Q: What surface of the target does this antibody Fv cover?

A: It covers a strand, a loop and the following helix on a Paenibacillus protein containing an integron cassette VCH-CASS1 domain. All structures and outcomes here are computed, with no experiment behind them.

Q: Here is the target: MIVLTNSDQMREYLRGVLARAGHHAQNVEACIMALFGGVIAYKDKGTHLEVKEHDGDMKNVLRAQIKGKRYAFTYNHDGQCIEMREDSTRGSVKVSFDDNWTLSRIRTLFASL

And the starting Fv: VH: QVQLQESGPGLVKPSETLSLTCTVSGFPVSDYEHHWVRQAPGKGLEWLGVIDKDEITSYNTPFTSRLTISVDTSKNQFSLKLSSVTAADTAVYYCARDSAFYIDHWGQGTLVTVSS VL: EIVLTQSPDFQSVTPKEKVTITCRASQSAFSLLHWYQQKPDQSPKLLIKHISEQYSGIPSRFSGSGSGTDFTLTINSLEAEDAATYYCQQLQKVPLTFGQGTKLEIK

Modelled complex:
Amino acid sequence: MIVLTNSDQMREYLRGVLARAGHHAQNVEACIMALFGGVIAYKDKGTHLEVKEHDGDMKNVLRAQIKGKRYAFTYNHDGQCIEMREDSTRGSVKVSFDDNWTLSRIRTLFASL
Amino acid sequence: QVQLQESGPGLVKPSETLSLTCTVSGFPVSDYEHHWVRQAPGKGLEWLGVIDKDEITSYNTPFTSRLTISVDTSKNQFSLKLSSVTAADTAVYYCARDSAFYIDHWGQGTLVTVSS
Amino acid sequence: EIVLTQSPDFQSVTPKEKVTITCRASQSAFSLLHWYQQKPDQSPKLLIKHISEQYSGIPSRFSGSGSGTDFTLTINSLEAEDAATYYCQQLQKVPLTFGQGTKLEIK
Repeated sequence: MIVLTNSDQMREYLRGVLARAGHHAQNVEACIMALFGGVIAYKDKGTHLEVKEHDGDMKNVLRAQIKGKRYAFTYNHDGQCIEMREDSTRGSVKVSFDDNWTLSRIRTLFASL
Repeated sequence: QVQLQESGPGLVKPSETLSLTCTVSGFPVSDYEHHWVRQAPGKGLEWLGVIDKDEITSYNTPFTSRLTISVDTSKNQFSLKLSSVTAADTAVYYCARDSAFYIDHWGQGTLVTVSS
Repeated sequence: EIVLTQSPDFQSVTPKEKVTITCRASQSAFSLLHWYQQKPDQSPKLLIKHISEQYSGIPSRFSGSGSGTDFTLTINSLEAEDAATYYCQQLQKVPLTFGQGTKLEIK
């Protein structure tokens, strides 16, 4: 896991994810931007985002703490969606996201956590 | 008390526009997402569409060219317009409130008959 | 589109018996799967939200279970007032969809 401690690291991570999504995961390109923004806006103050990247694999993992609970966001290639899980990538899947989720719906999700 | 109530004409002629209003009370219409759902006589529930808190709509595929859902915050109402109706659009129409990814309140429903 | 298929379409049941209604999704609905009750000539009413969370004011005899694509509504010790049509619904993916319904009648 890589800890994102500054804006340059977050920039490089996001640019990499968007570039890969443009080639391999087009159904989630818009929601990647919205989810990344939502995670940054709602993460607990003083905590860091953690990421995992696997060479040649679109199964990226982003972890954040929100209101005292840890969440993981993972790409599911077969479902062409981003899955949100509690606690870890092996936790219960609460919801999945794709580009049919509106910004308002995504905001409502983060506010309800 | 949370309440939703549908209103509009009960009879609409073929090829015309079906127009319904849902008046909500006990909460601001702008604080929730809202759905329209219909039920043909003797049939199951059919989702028509939703309008979110930013007034962005999503419609069920067969209705994308005929359906408009809108909000009037000053009247605490949201509405449905379905153009070019046929007898297949005869149904009870329900408005409903979405509370963070589940429908928690429904209107009473209003029957709209499409007939010459 | 996530198609929800309920089973059975219809069931004639005896009071105080256990009733099981299933809902099978064509792809995962995750946690955004809910159950509604519709009595004759009435609006639907929320029974169970998020698979298994009983909504406020709903009798304890109603319970939900399942995950992924297979979901179950259970009525323990059926009462005469439970004669109704039951629908599962998913809000995970647009278009939002309902199951075709399961009608329960009392013998």

Numbering runs sequentially along each chain, and each mutant is compared with the template, the best design so far. How does heavy D31->S + heavy K53->P fare?

A: It scores below the template. Heavy K53 hydrogen-bonds to target T108, while heavy D31 has no stable contact. Proline cannot supply that side-chain bond, a possible cause, but the mutant's placement is uncertain and neither replacement is isolated.

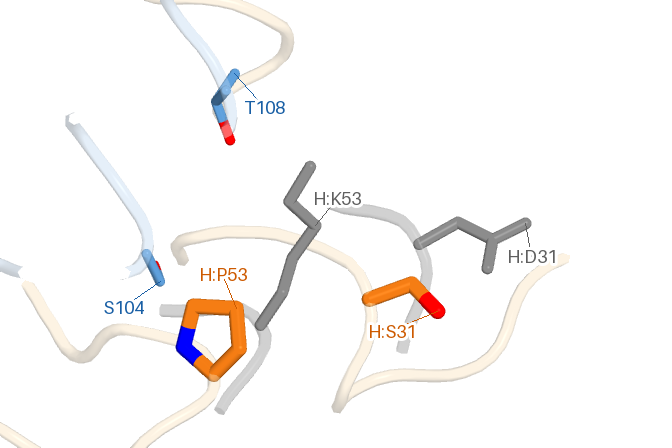
Heavy K53->P + heavy D31->S near target S104 and T108, with old side chains gray, new ones orange and target residues blue. In every panel, a dashed line is a polar contact in that particular model; only those that persist from model to model count as bonds in the text.

Q: What about light S31->A?

A: The calculation disfavors it. Light S31 rests against target K94, bonding to its backbone through both main chain and hydroxyl. Alanine lacks the hydroxyl and offers little packing in exchange, which may matter, though no reliable pose emerges.

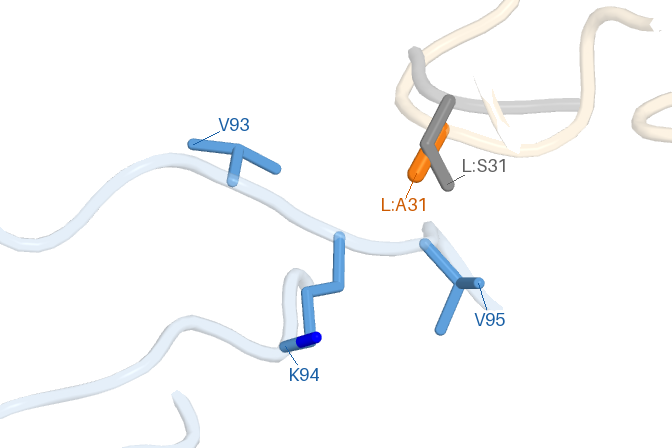
Light S31->A beside target V93, K94 and V95.

Q: And light F30->G?

A: It scores about level, so the template stays. The ring lies against target E83, V93, V95 and S96, whereas glycine only grazes V93 and K94. Light L32 also loses its packing on target V95, and light Q92 a bond to target S96. The contacts do not explain why this costs so little.

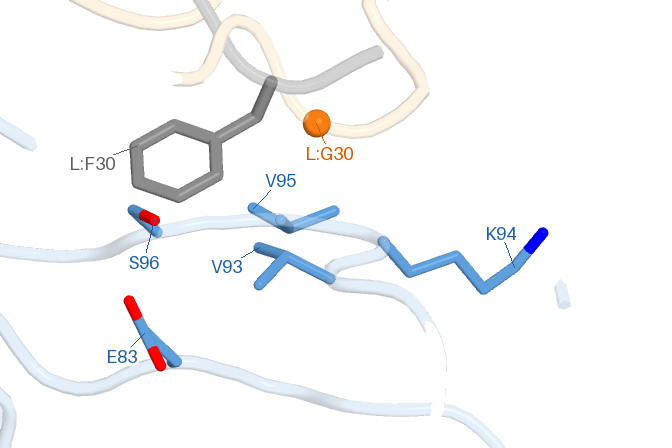
Light F30->G with target E83 and V93 through S96.

Q: What does heavy K53->R + light F30->M do?

A: It falls below the template and cannot be placed with confidence. Charge and hydrophobicity are conserved, but the new shapes may disturb the bond to target T108, the strand packing, or both.

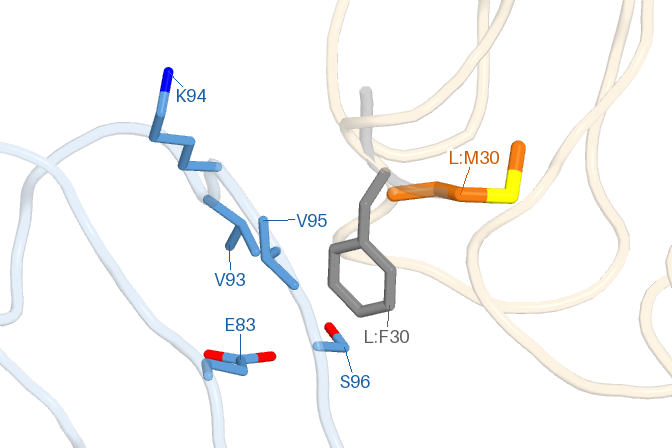
Light F30->M with target E83 and V93 through S96.

Q: How about light Q92->H?

A: It is strongly disfavored. The glutamine lies against target S96 and hydrogen-bonds to its backbone and side chain. A shorter, stiffer histidine may not reproduce that geometry, although its own contacts are uncertain.

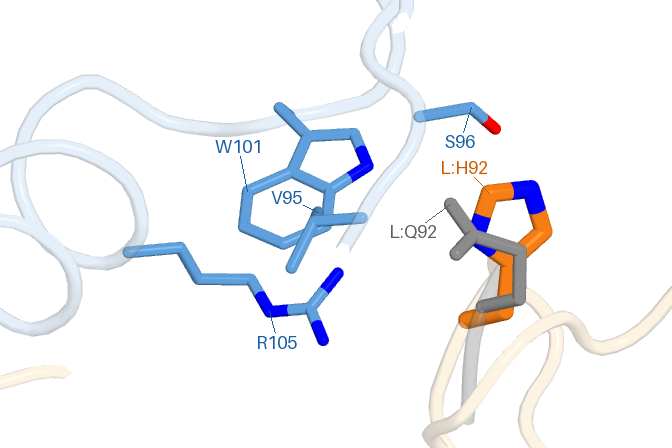
Light Q92->H among target V95, S96, W101 and R105.

Q: And heavy A100->N + heavy F101->E?

A: This mutant scores far below the template, with no dependable pose. Heavy A100 only brushes target T108, but heavy F101 nestles against target W101, R105, T108 and L109. Burying a carboxylate in that largely nonpolar patch is probably costly, though the asparagine could contribute.

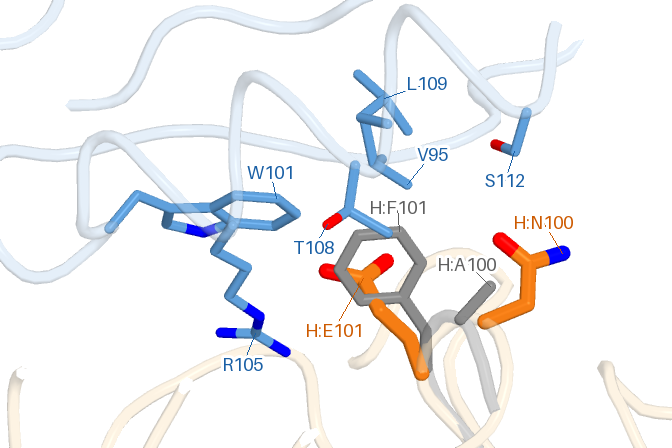
Heavy F101->E + heavy A100->N, laid onto the template's pose, near target W101, R105, T108 and L109.

Q: What happens with heavy I56->S + light L91->E?

A: The pair is disfavored. Heavy I56 skims target T102, and light L91 bonds to target R105 through its backbone, which glutamate could also do in principle. Without a trustworthy pose, the cause stays open.

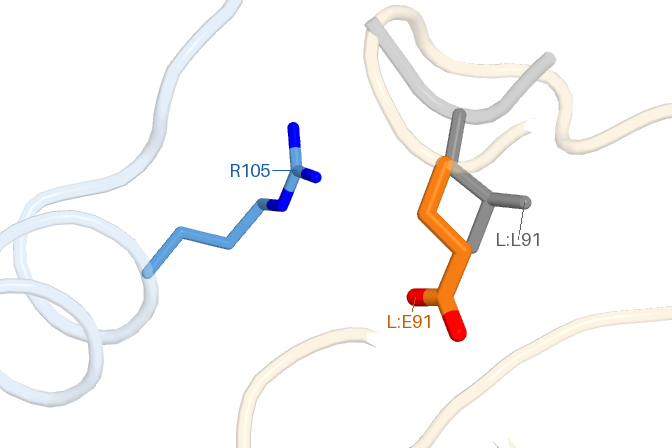
Light L91->E beside target R105.

Q: And heavy S58->Q + light L96->F?

A: The calculation favors this pair, and it becomes the template. Neither old residue holds a steady contact. Now heavy Q58 hydrogen-bonds to the backbone of target N100, and light F96 lies against target R105. The larger side chains seem to bridge gaps, but their shares of the gain cannot be separated.

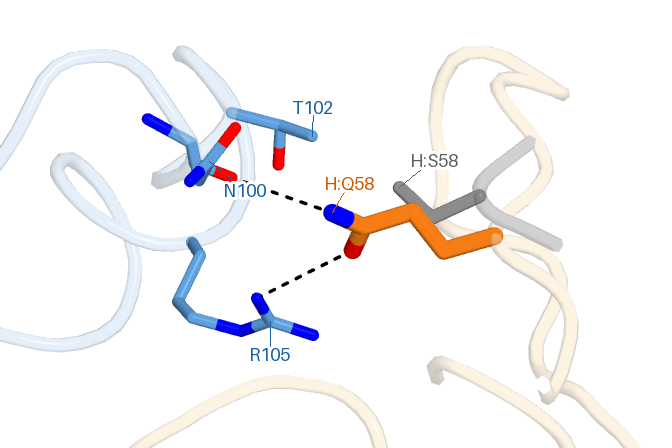
Heavy S58->Q near target N100, T102 and R105.

Q: How does heavy D52->T + light L32->Y compare?

A: It scores far below the new template. Heavy D52 bonds to target T102 and touches S104, while light L32 covers target V95 and W101. Either replacement could spoil a close fit, and the mutant's position is unresolved.

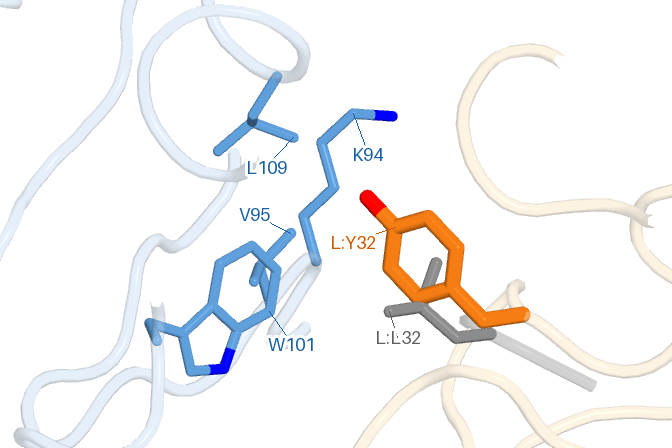
Light L32->Y near target K94, V95, W101 and L109.

Q: What about light F30->G on this template?

A: Here it is favored and carried forward. The ring's packing again gives way to faint contact with target V93 and K94. Light Q92 again loses its bond to the target S96 side chain, but now gains a backbone bond to target W101. Glycine may let the light chain settle differently, with a benefit that depends on the surrounding sequence.

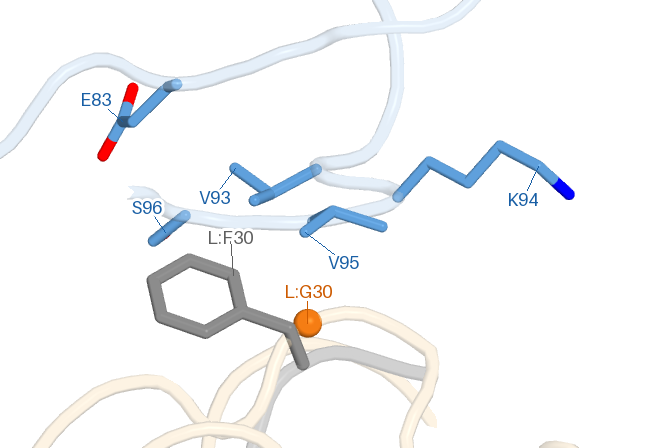
Light F30->G beside target E83 and V93 through S96.

Q: And heavy S99->P?

A: The calculation has no clear preference, so serine stays. It has no lasting contact, and proline merely brushes target T108, while light Q92 loses its bond to target W101. That bond alone seems not to decide the ranking.

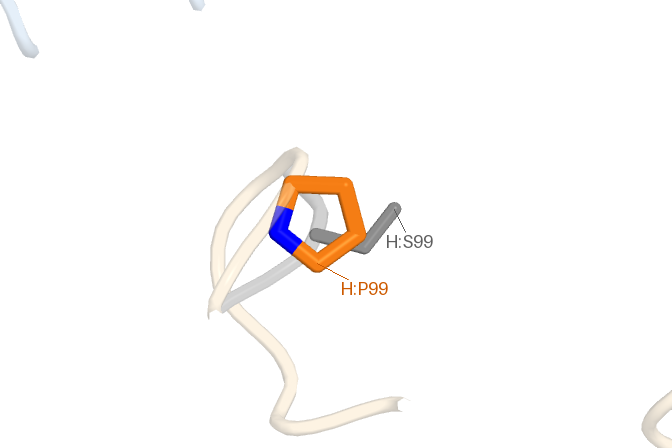
Heavy S99->P, with no target residue close enough to draw.

Q: What does light S31->M do?

A: It roughly ties, leaving the template unchanged. Methionine keeps the main-chain bond and packing with target K94, loses the hydroxyl bond, and adds packing on target V95. That may be compensation that alanine cannot offer.

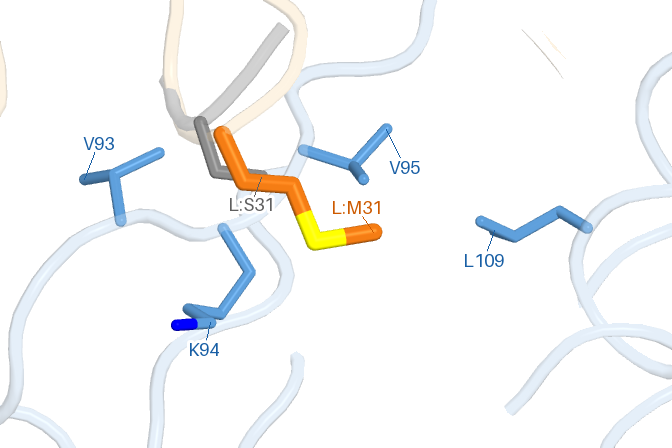
Light S31->M near target V93, K94, V95 and L109.

Q: How about light Q92->D?

A: It is heavily disfavored. Aspartate keeps the contacts with target S96 and W101 and adds a bond to S96, while light K93 gains packing on target C81. However, the template's salt bridge from heavy E33 to target R105 disappears. That loss, or the cost of partly burying a charge, may outweigh the additions.

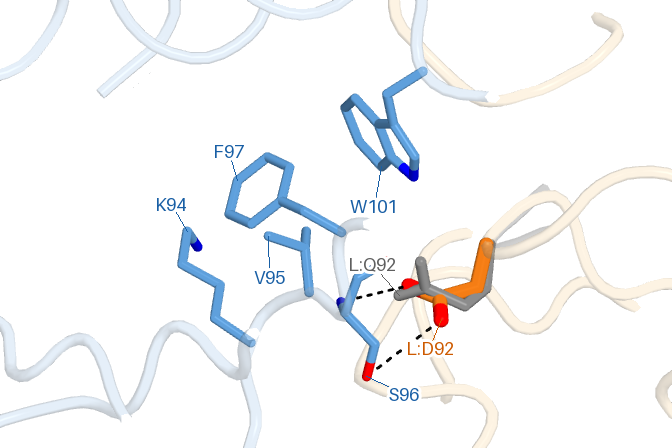
Light Q92->D beside target K94 through F97 and W101.

Q: And heavy A100->T + light G30->L?

A: This scores below the template. Heavy A100 grazes target T108 and S112, and threonine only S112. Light L30 gives up glycine's faint contacts, and although light Q92 regains a bond to target S96, light S31 loses its main-chain bond to target K94. Disturbed strand pairing is a plausible cause, though neither replacement is tested alone.

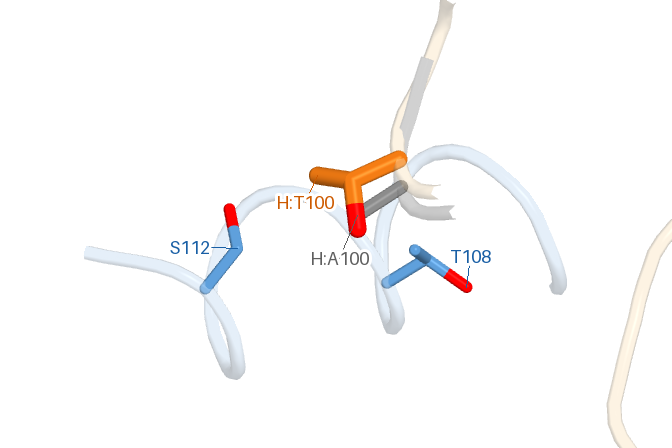
Heavy A100->T near target T108 and S112.

Q: What comes of heavy E33->L?

A: The calculation strongly disfavors it. Glutamate lies along target R105 and pairs with its charge, whereas leucine hardly reaches S104 and R105. Heavy D52 shifts its bond from target T102 to S104, and heavy Q58 settles against T102. Heavy K53 loses target T108 and approaches the like-charged R107. The salt bridge appears to help position this whole region.

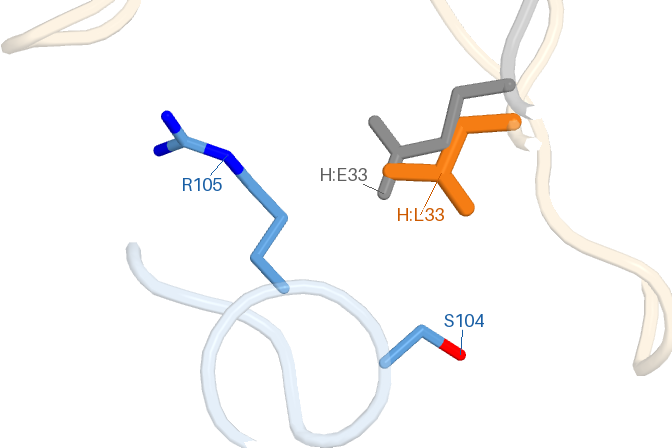
Heavy E33->L beside target S104 and R105.

Q: And light L32->Y alone?

A: It lands far below the template. Leucine touches both target V95 and W101, but tyrosine keeps only V95, suggesting that the long ring fits poorly. This could also account for the earlier paired result, without clearing heavy D52->T.

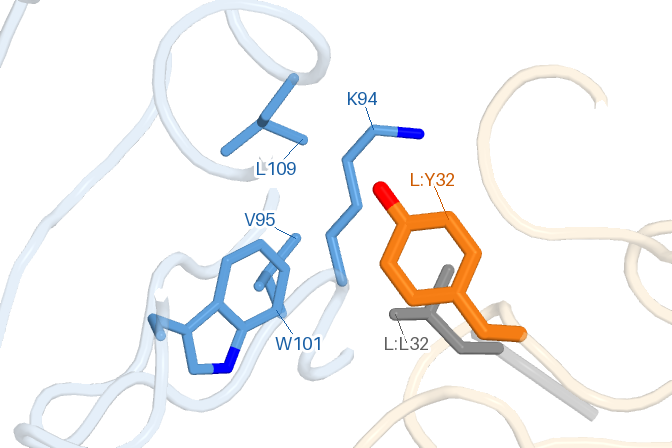
Light L32->Y among target K94, V95, W101 and L109.

Q: How does heavy F101->I fare?

A: It scores above the template and is kept. Isoleucine retains packing on target W101, R105 and L109 while giving up T108. Target R105 gains a bond from heavy Q58 and loses one from the light L91 backbone. A compact, branched hydrophobe may fit this patch more comfortably than the ring.

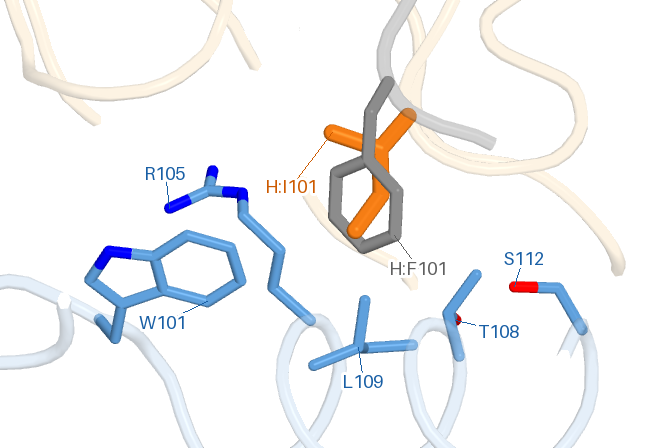
Heavy F101->I near target W101, R105, T108 and L109.

Q: What about light Q92->V + light F96->L?

A: It is strongly disfavored. Valine keeps the packing on target S96 and the main-chain bond to W101, but has no amide to bond with the S96 backbone. Leucine only skims target R105, where the ring sits snugly. Either loss could contribute.

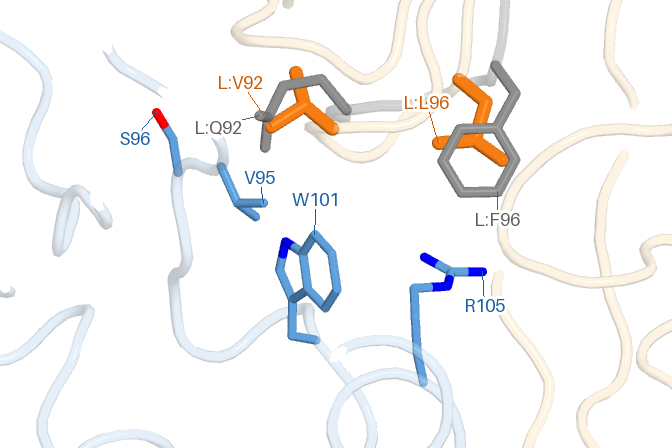
Light Q92->V + light F96->L near target V95, S96, W101 and R105.

Q: Which design ranks highest overall?

A: The one carrying heavy S58->Q + heavy F101->I + light F30->G + light L96->F. It scores far above the start, and its interface is confidently predicted.

Its sequence is: VH: QVQLQESGPGLVKPSETLSLTCTVSGFPVSDYEHHWVRQAPGKGLEWLGVIDKDEITQYNTPFTSRLTISVDTSKNQFSLKLSSVTAADTAVYYCARDSAIYIDHWGQGTLVTVSS VL: EIVLTQSPDFQSVTPKEKVTITCRASQSAGSLLHWYQQKPDQSPKLLIKHISEQYSGIPSRFSGSGSGTDFTLTINSLEAEDAATYYCQQLQKVPFTFGQGTKLEIK

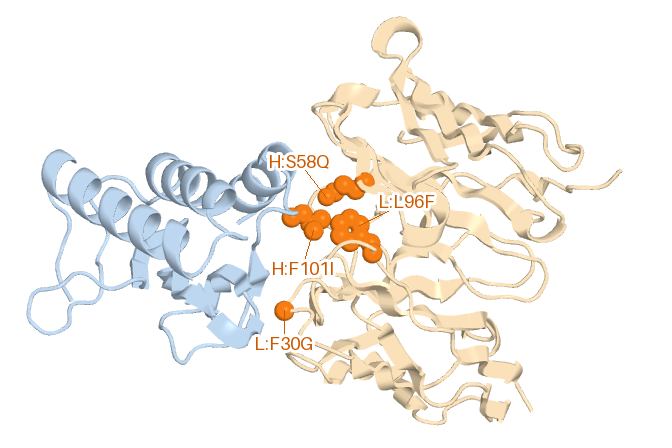
The final complex, target pale blue and binder pale orange, with side chains that differ from the start as orange spheres.

Q: So what does this target want from a binder?

A: Around target R105, the predictions favor an acid at heavy 33, together with the pair of glutamine at heavy 58 and phenylalanine at light 96. They favor aliphatic side chains around target W101, with heavy I101 also reaching target L109 and light L32 reaching target V95. Heavy D52 and heavy K53 supply hydrogen bonds to target T102 and T108, and heavy I56 rests on T102.

Along the strand, they favor glutamine at light 92 against target S96, and serine or methionine at light 31 pairing with the target K94 backbone. Glycine is preferred at light 30 once heavy Q58 and light F96 are present.

They argue against leucine at heavy 33, alanine at light 31, tyrosine at light 32, and histidine or aspartate at light 92. On paired evidence only, an acid at heavy 101 and proline at heavy 53 also look best avoided.